# Side-chain substitutions in a minibinder against the small subunit of nitrite reductase

The surface covered by this 63-residue minibinder lay on the small subunit of a bacterial nitrite reductase (NADH). It comprised a largely nonpolar stretch of β-strands, neighbouring loops of mixed character, and flanking arginines.

Target sequence: MTTTELHHRHTSALPAWTTVCTVARLPVERGVAALVAGRQVAIFRLHDDRVFAVGHRDPFTGVNVIARGIVGSARIGDELVPTVASPLHKQVFDLRTGECLSEPGVELGRWDVRVREEWVQVRPAVAIPRAEVA

Starting binder sequence: PSLEEELRRLKERIEEDPRKSPDFPNEIIVVSKGEIYEIRIEATYIERGGNVEVNVKLKVEKL

This is the structural model for those sequences.
Amino acid sequence: MTTTELHHRHTSALPAWTTVCTVARLPVERGVAALVAGRQVAIFRLHDDRVFAVGHRDPFTGVNVIARGIVGSARIGDELVPTVASPLHKQVFDLRTGECLSEPGVELGRWDVRVREEWVQVRPAVAIPRAEVA
Amino acid sequence: PSLEEELRRLKERIEEDPRKSPDFPNEIIVVSKGEIYEIRIEATYIERGGNVEVNVKLKVEKL
């Protein structure tokens, strides 16, 4: 059984990767907005070159602004997690999961993201493994 | 959808709610049919009789 891009359209488990830009186009600690298949995604590159993608829409206002958000970090238990704060209301979201740190159940929506040969690729999130995304 | 259709929808969304448009990024990457474009968004707000109108211009550059 071969897994091809056609199979991802048969199930939602393996959506296709979409190439959106080079890593060089991602400013360190700033977001870039992209429109992929009718959905807006905010893509972030951190100082250590980790890359994250989340929904661009601020769920508290419905405004597409998250790519303009302020990158930071927050301590959660023993973990230091990468974050983005909405520029409108300063609500803070976990970049790994898209979850709002202060309001359970509110989230940006997560996108899978990877770098292949200097190209950034995204796709709609598959089921999130416990505790971690790349 | 085609690039033209994606841009039309983007412009309509910005024009539909001017309160949301000022925070929209000046640039957005659009992927259409395997091609990658950078779209510069120029929005001008005009107040007329207590209403706010938005004029949106999109500049397209293929990457």

All structures and effects described here came from computation, and none from experiment.

In the starting model, the binder's first strand paired with the target through backbone hydrogen bonds, from binder I29 and V31 to target A33 and L35. Its second strand reached target T19, V20 and R25, while its helix and the following loop lay against the target loop around V63. Each mutant was compared with the parent sequence, meaning the best design up to that point.

## I29D/L63Q

Binder I29, in the first strand, rested against target C21, V32 and A34, and the terminal L63 lay against target R25. They were replaced by aspartate and glutamine, respectively. Together, the substitutions were predicted to make the binder bind the target far worse.

The mutant could not be placed reliably on the target. Burying a carboxylate among nonpolar side chains is costly, which makes I29D the likelier cause, although neither substitution was examined alone.

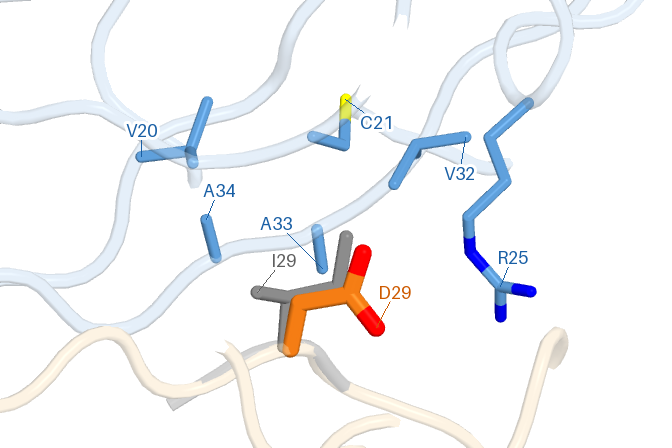
I29D, with the mutant overlaid on the parent's pose near target V20, C21, R25 and V32 to A34; the old side chain is gray, the new one orange and the target residues blue. In every panel, a dashed line is a polar contact in that particular model; the description keeps to bonds found in a majority of the models.

## F24I

Binder F24, in the loop after the helix, contacted target Q40 and N64. Following F24I, the modelled complex showed essentially unchanged binding.

The isoleucine only grazed target N64, suggesting that the aromatic ring had gained little from its polar neighbours. The parent sequence was retained.

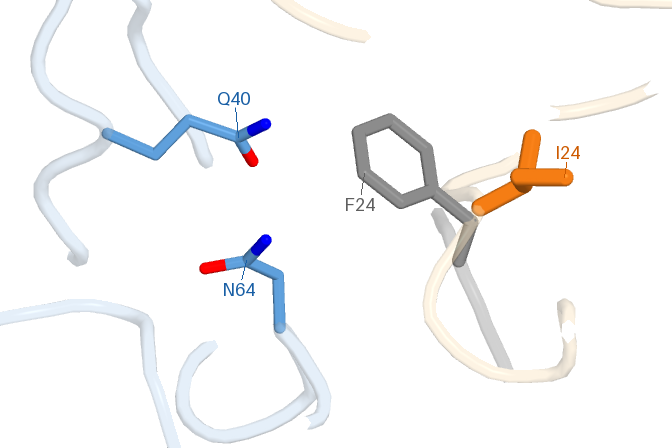
F24I beside target Q40 and N64.

## I28F

Binder I28, in the first strand, nestled against target A33, A34, L35 and Q40. Following I28F, the target was expected to be bound less well than by the parent sequence.

No dependable binding geometry emerged. Since phenylalanine is also hydrophobic, the difficulty probably lay in the size and shape of its ring.

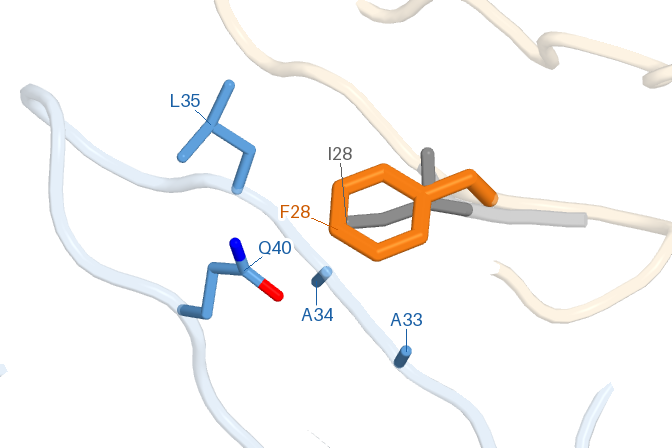
I28F with target A33, A34, L35 and Q40.

## R13M/K20R

In the binder's helix, R13 lightly brushed target Q40, and K20 leaned on target V63. The paired substitutions R13M/K20R made no appreciable difference to predicted binding.

M13 skimmed target Q40 and N64, and R20 had no lasting contact. Elsewhere, binder R19 met target L88, binder P25 met target R68, and binder I29 reached target V20. Gains and losses may have cancelled, and the pair was not kept.

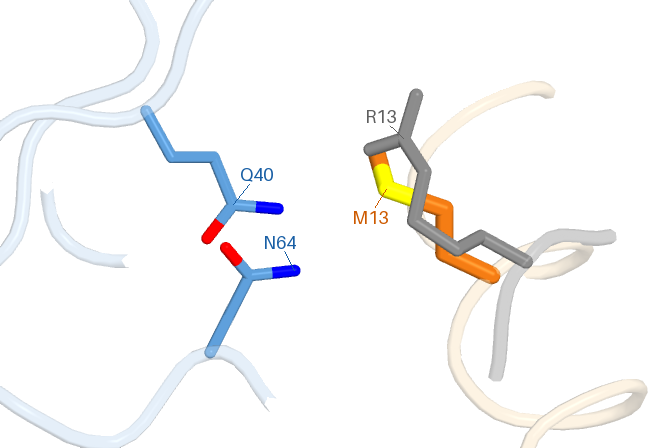
R13M near target Q40 and N64.

## R13Y

Binder R13, with its marginal contact to target Q40, was next changed to tyrosine. Following R13Y, the complex showed about the same computed binding.

Y13 formed hydrogen bonds with target N64, including its backbone. Such bonds replace ones made with water, which may explain why they brought no net benefit. Arginine stayed in the parent sequence.

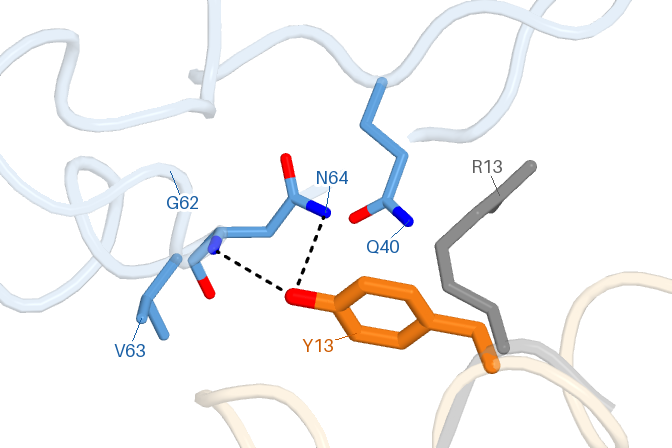
R13Y with target Q40, G62, V63 and N64.

## I28Y/I29V

Binder I28 and I29 sat at the centre of the strand pairing, the former against target A33 to L35 and Q40, the latter against target C21, V32 and A34. Following I28Y/I29V, the target was predicted to be bound far more weakly than by the parent sequence.

The mutant's position on the target was uncertain. Tyrosine plausibly shared the poor fit of phenylalanine, and the shorter valine may have left nonpolar surface uncovered, but their contributions could not be separated.

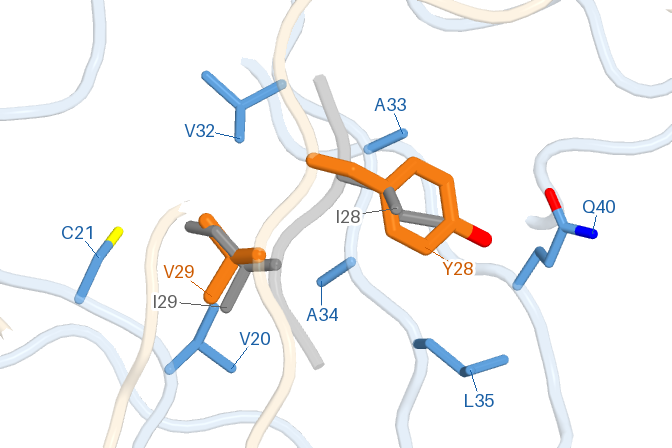
I28Y and I29V among target V20, C21, V32 to L35 and Q40.

## V30W

Binder V30, also in the first strand, touched target L35. Substituting tryptophan made the binder's predicted binding much worse.

There was no trustworthy model of the new contacts. A bulky indole between binder I29 and V31 could have kept their backbone from approaching the target strand closely enough to pair.

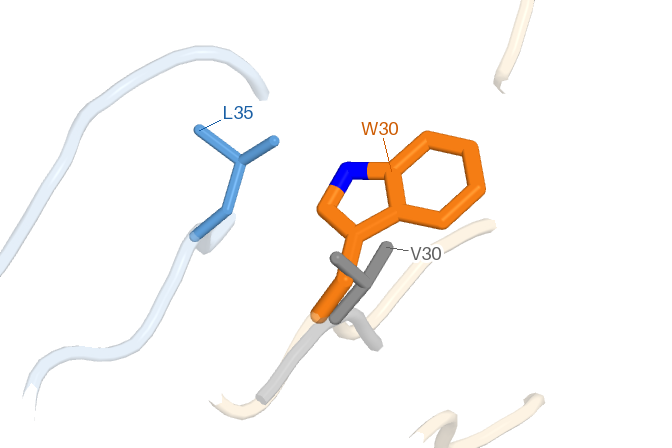
V30W next to target L35.

## I36Y

Binder I36, in the second strand, covered target T19 and V20. Following I36Y, the computed complex showed severely impaired binding.

This mutant also lacked a well-defined placement. The patch seemed to suit a compact aliphatic group better than a long ring with a polar tip. The starting design remained the parent sequence.

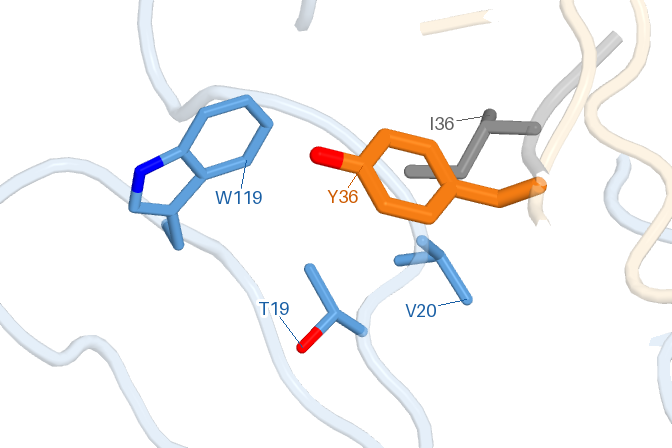
I36Y with target T19, V20 and W119.

## I39V

Binder I39 lay further along the second strand and had no persistent contact with the target. Following I39V, the target was expected to be bound better than by the parent sequence.

V39 made no persistent contact either, so the interface offered no explanation, although an effect on the binder's own packing was conceivable. I39V was carried forward.

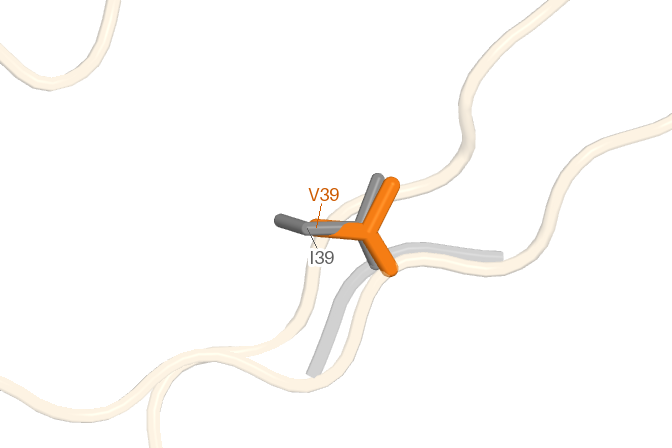
I39V, with no target residue near enough to draw.

## I28E

Binder I28, against target A33, A34, L35 and Q40, was replaced by glutamate in the new parent sequence. The substitution was predicted to make the binder bind less well.

E28 kept the same neighbours and hydrogen-bonded to target Q40, as did binder R13. These bonds presumably failed to repay the cost of stripping water from a charge beside alanine and leucine. Isoleucine was retained.

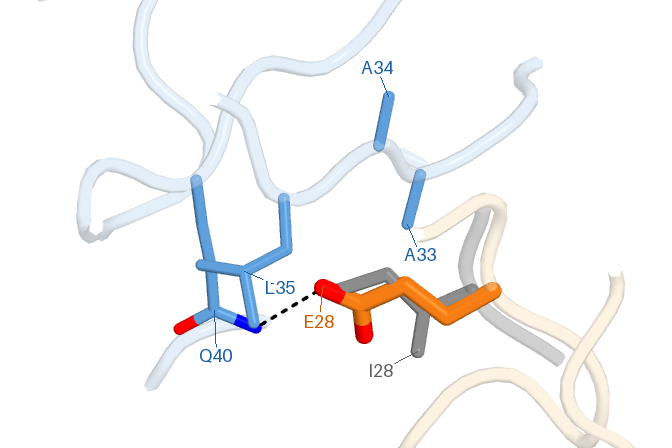
I28E against target A33, A34, L35 and Q40.

## E61K

Binder E61, in the third strand, had no regular partner on the target. Following the charge reversal E61K, the modelled complex showed much the same binding.

K61 likewise found no partner, although binder K20 picked up contact with target V63. Charge at this position appeared to matter little, and the substitution was set aside.

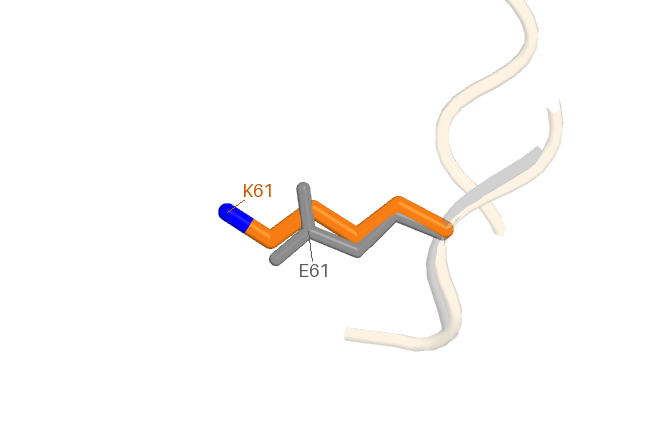
E61K, with no target residue within drawing range.

## L63I

In this parent sequence, the binder's terminal L63 made only glancing contact with target R25. Following L63I, the target was predicted to be bound about as well as before.

I63 settled more fully against target R25, but packing between a chain end and a flexible side chain was probably worth little. Leucine was kept.

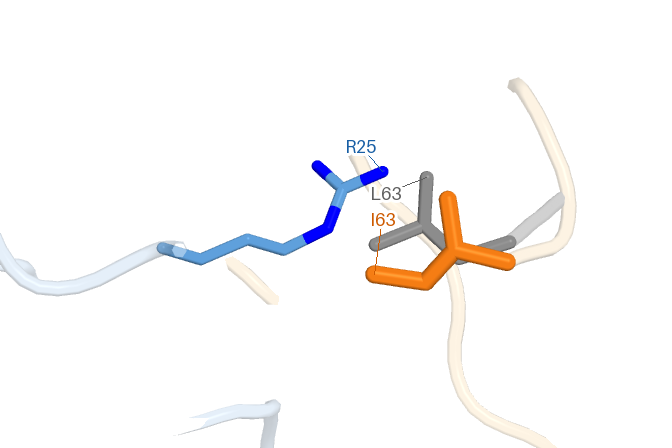
L63I beside target R25.

## S32H

Binder S32 lay in the first strand, just past the paired segment, without stable target contact. Changing it to histidine improved the binder's predicted binding.

H32 did not steadily engage the target either. New contacts appeared elsewhere, with binder D17, D23 and P25 meeting target V63, P87 and V65, respectively. The benefit therefore seemed indirect, perhaps a small change in how the binder sat. S32H joined I39V in the parent sequence.

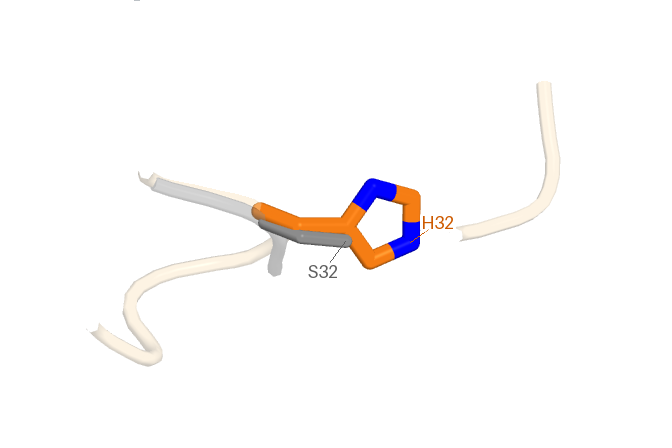
S32H, with no target residue close enough to show.

## I28F in the I39V/S32H background

Binder I28 still contacted target A33, A34, L35 and Q40 when phenylalanine was introduced into this parent sequence. Following I28F, the modelled complex showed impaired binding.

F28 retained target A33, A34 and Q40 but lost L35, and binder P25 parted from target V65. The result in both backgrounds suggested that a flat ring fitted this site less well than branched isoleucine, which stayed in place.

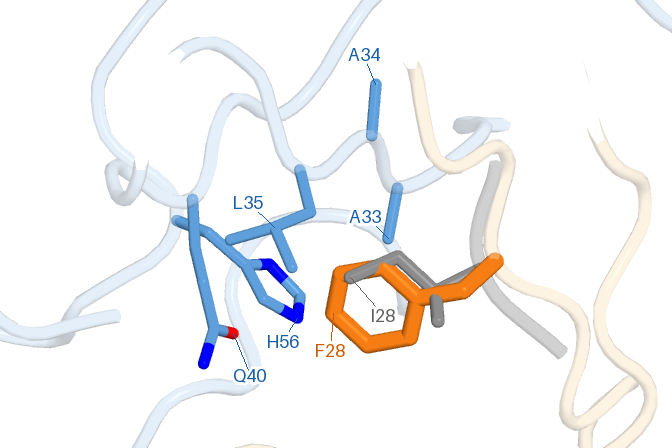
I28F with target A33, A34, L35, Q40 and H56.

## P18L

Binder P18, in the helix, rested on target V63. Following P18L, the target was expected to be bound more tightly than by the parent sequence.

L18 itself had no sustained target contact. However, binder L10 now met target L35, binder D17 hydrogen-bonded to target N64, and binder K20 lay on target V63, while binder P25 lost target V65. Proline constrains the backbone and lacks an amide hydrogen, so its removal may have let the helix settle more favourably. P18L was carried forward.

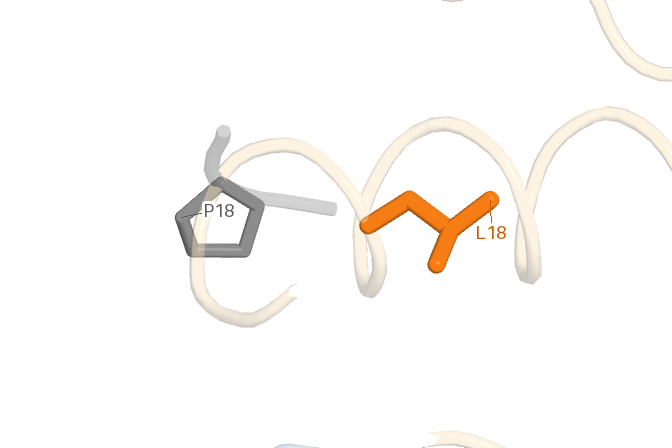
P18L, with the previous binder overlaid on the new pose and no target residue near enough to draw.

## F24I/Y45R

By this stage, binder F24 only skimmed target R68, and binder Y45, in the second strand, had no consistent target contact. Together, F24I/Y45R were predicted to make the binder bind better.

I24 lightly touched target V65 and R68, and R45 found no steady partner. Binder D17 gained packing against target N64, while binder D23 lost a salt bridge to target R68. These shifts did not clearly explain the gain. F24I alone had been neutral, but in a different background, so neither substitution could be given the credit. Both were kept.

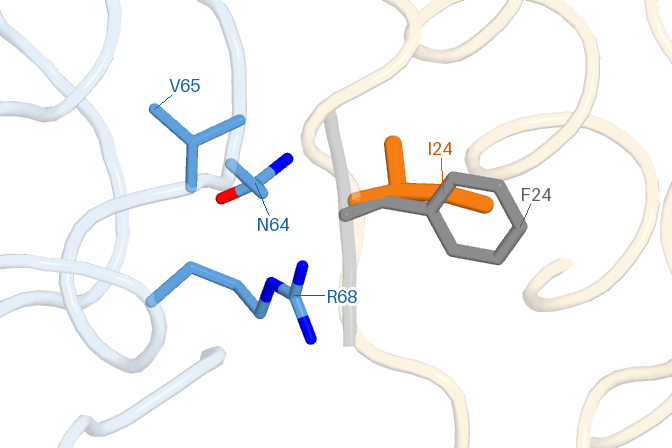
F24I near target N64, V65 and R68.

## P18L/F24I/S32H/I39V/Y45R

The best design overall combined these five substitutions. Its predicted binding was far better than that of the starting design, and its interface was modelled with confidence.

Final binder sequence: PSLEEELRRLKERIEEDLRKSPDIPNEIIVVHKGEIYEVRIEATRIERGGNVEVNVKLKVEKL

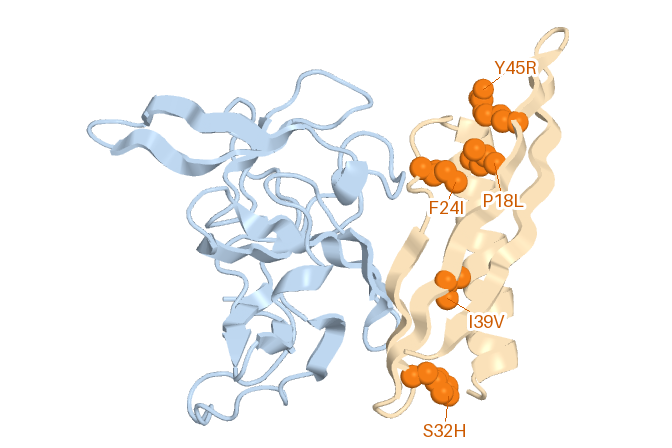
The whole final complex, with the target pale blue, the binder pale orange and side chains that differ from the start shown as orange spheres.

## What the target wanted from a binder

The predictions favoured a binder strand paired with the backbone of target A33 and L35 and lined with compact, branched, nonpolar side chains. Binder I28 covered target A33 to L35 and Q40, and binder I29 fitted against target V20, C21, V32 and A34. Binder V30 met target L35, while binder V31, which was never varied, and I36 covered target T18 to V20. Every mutant with an aromatic ring at binder position 28, 30 or 36, or a carboxylate at 28 or 29, had poorer predicted binding, so these were the changes to avoid.

Around this core in the final model, binder E27 and E38 formed salt bridges with target R25, binder L10 lay on target L35, and binder D17 and K20 engaged the target loop at V63 and N64, though none was tested alone. Extra hydrogen bonds from binder position 13 or closer packing at binder position 63 brought no computed advantage. The predicted gains came instead from substitutions whose new side chains touched the target little or not at all, which favoured preserving the aliphatic core and varying the scaffold that presented it.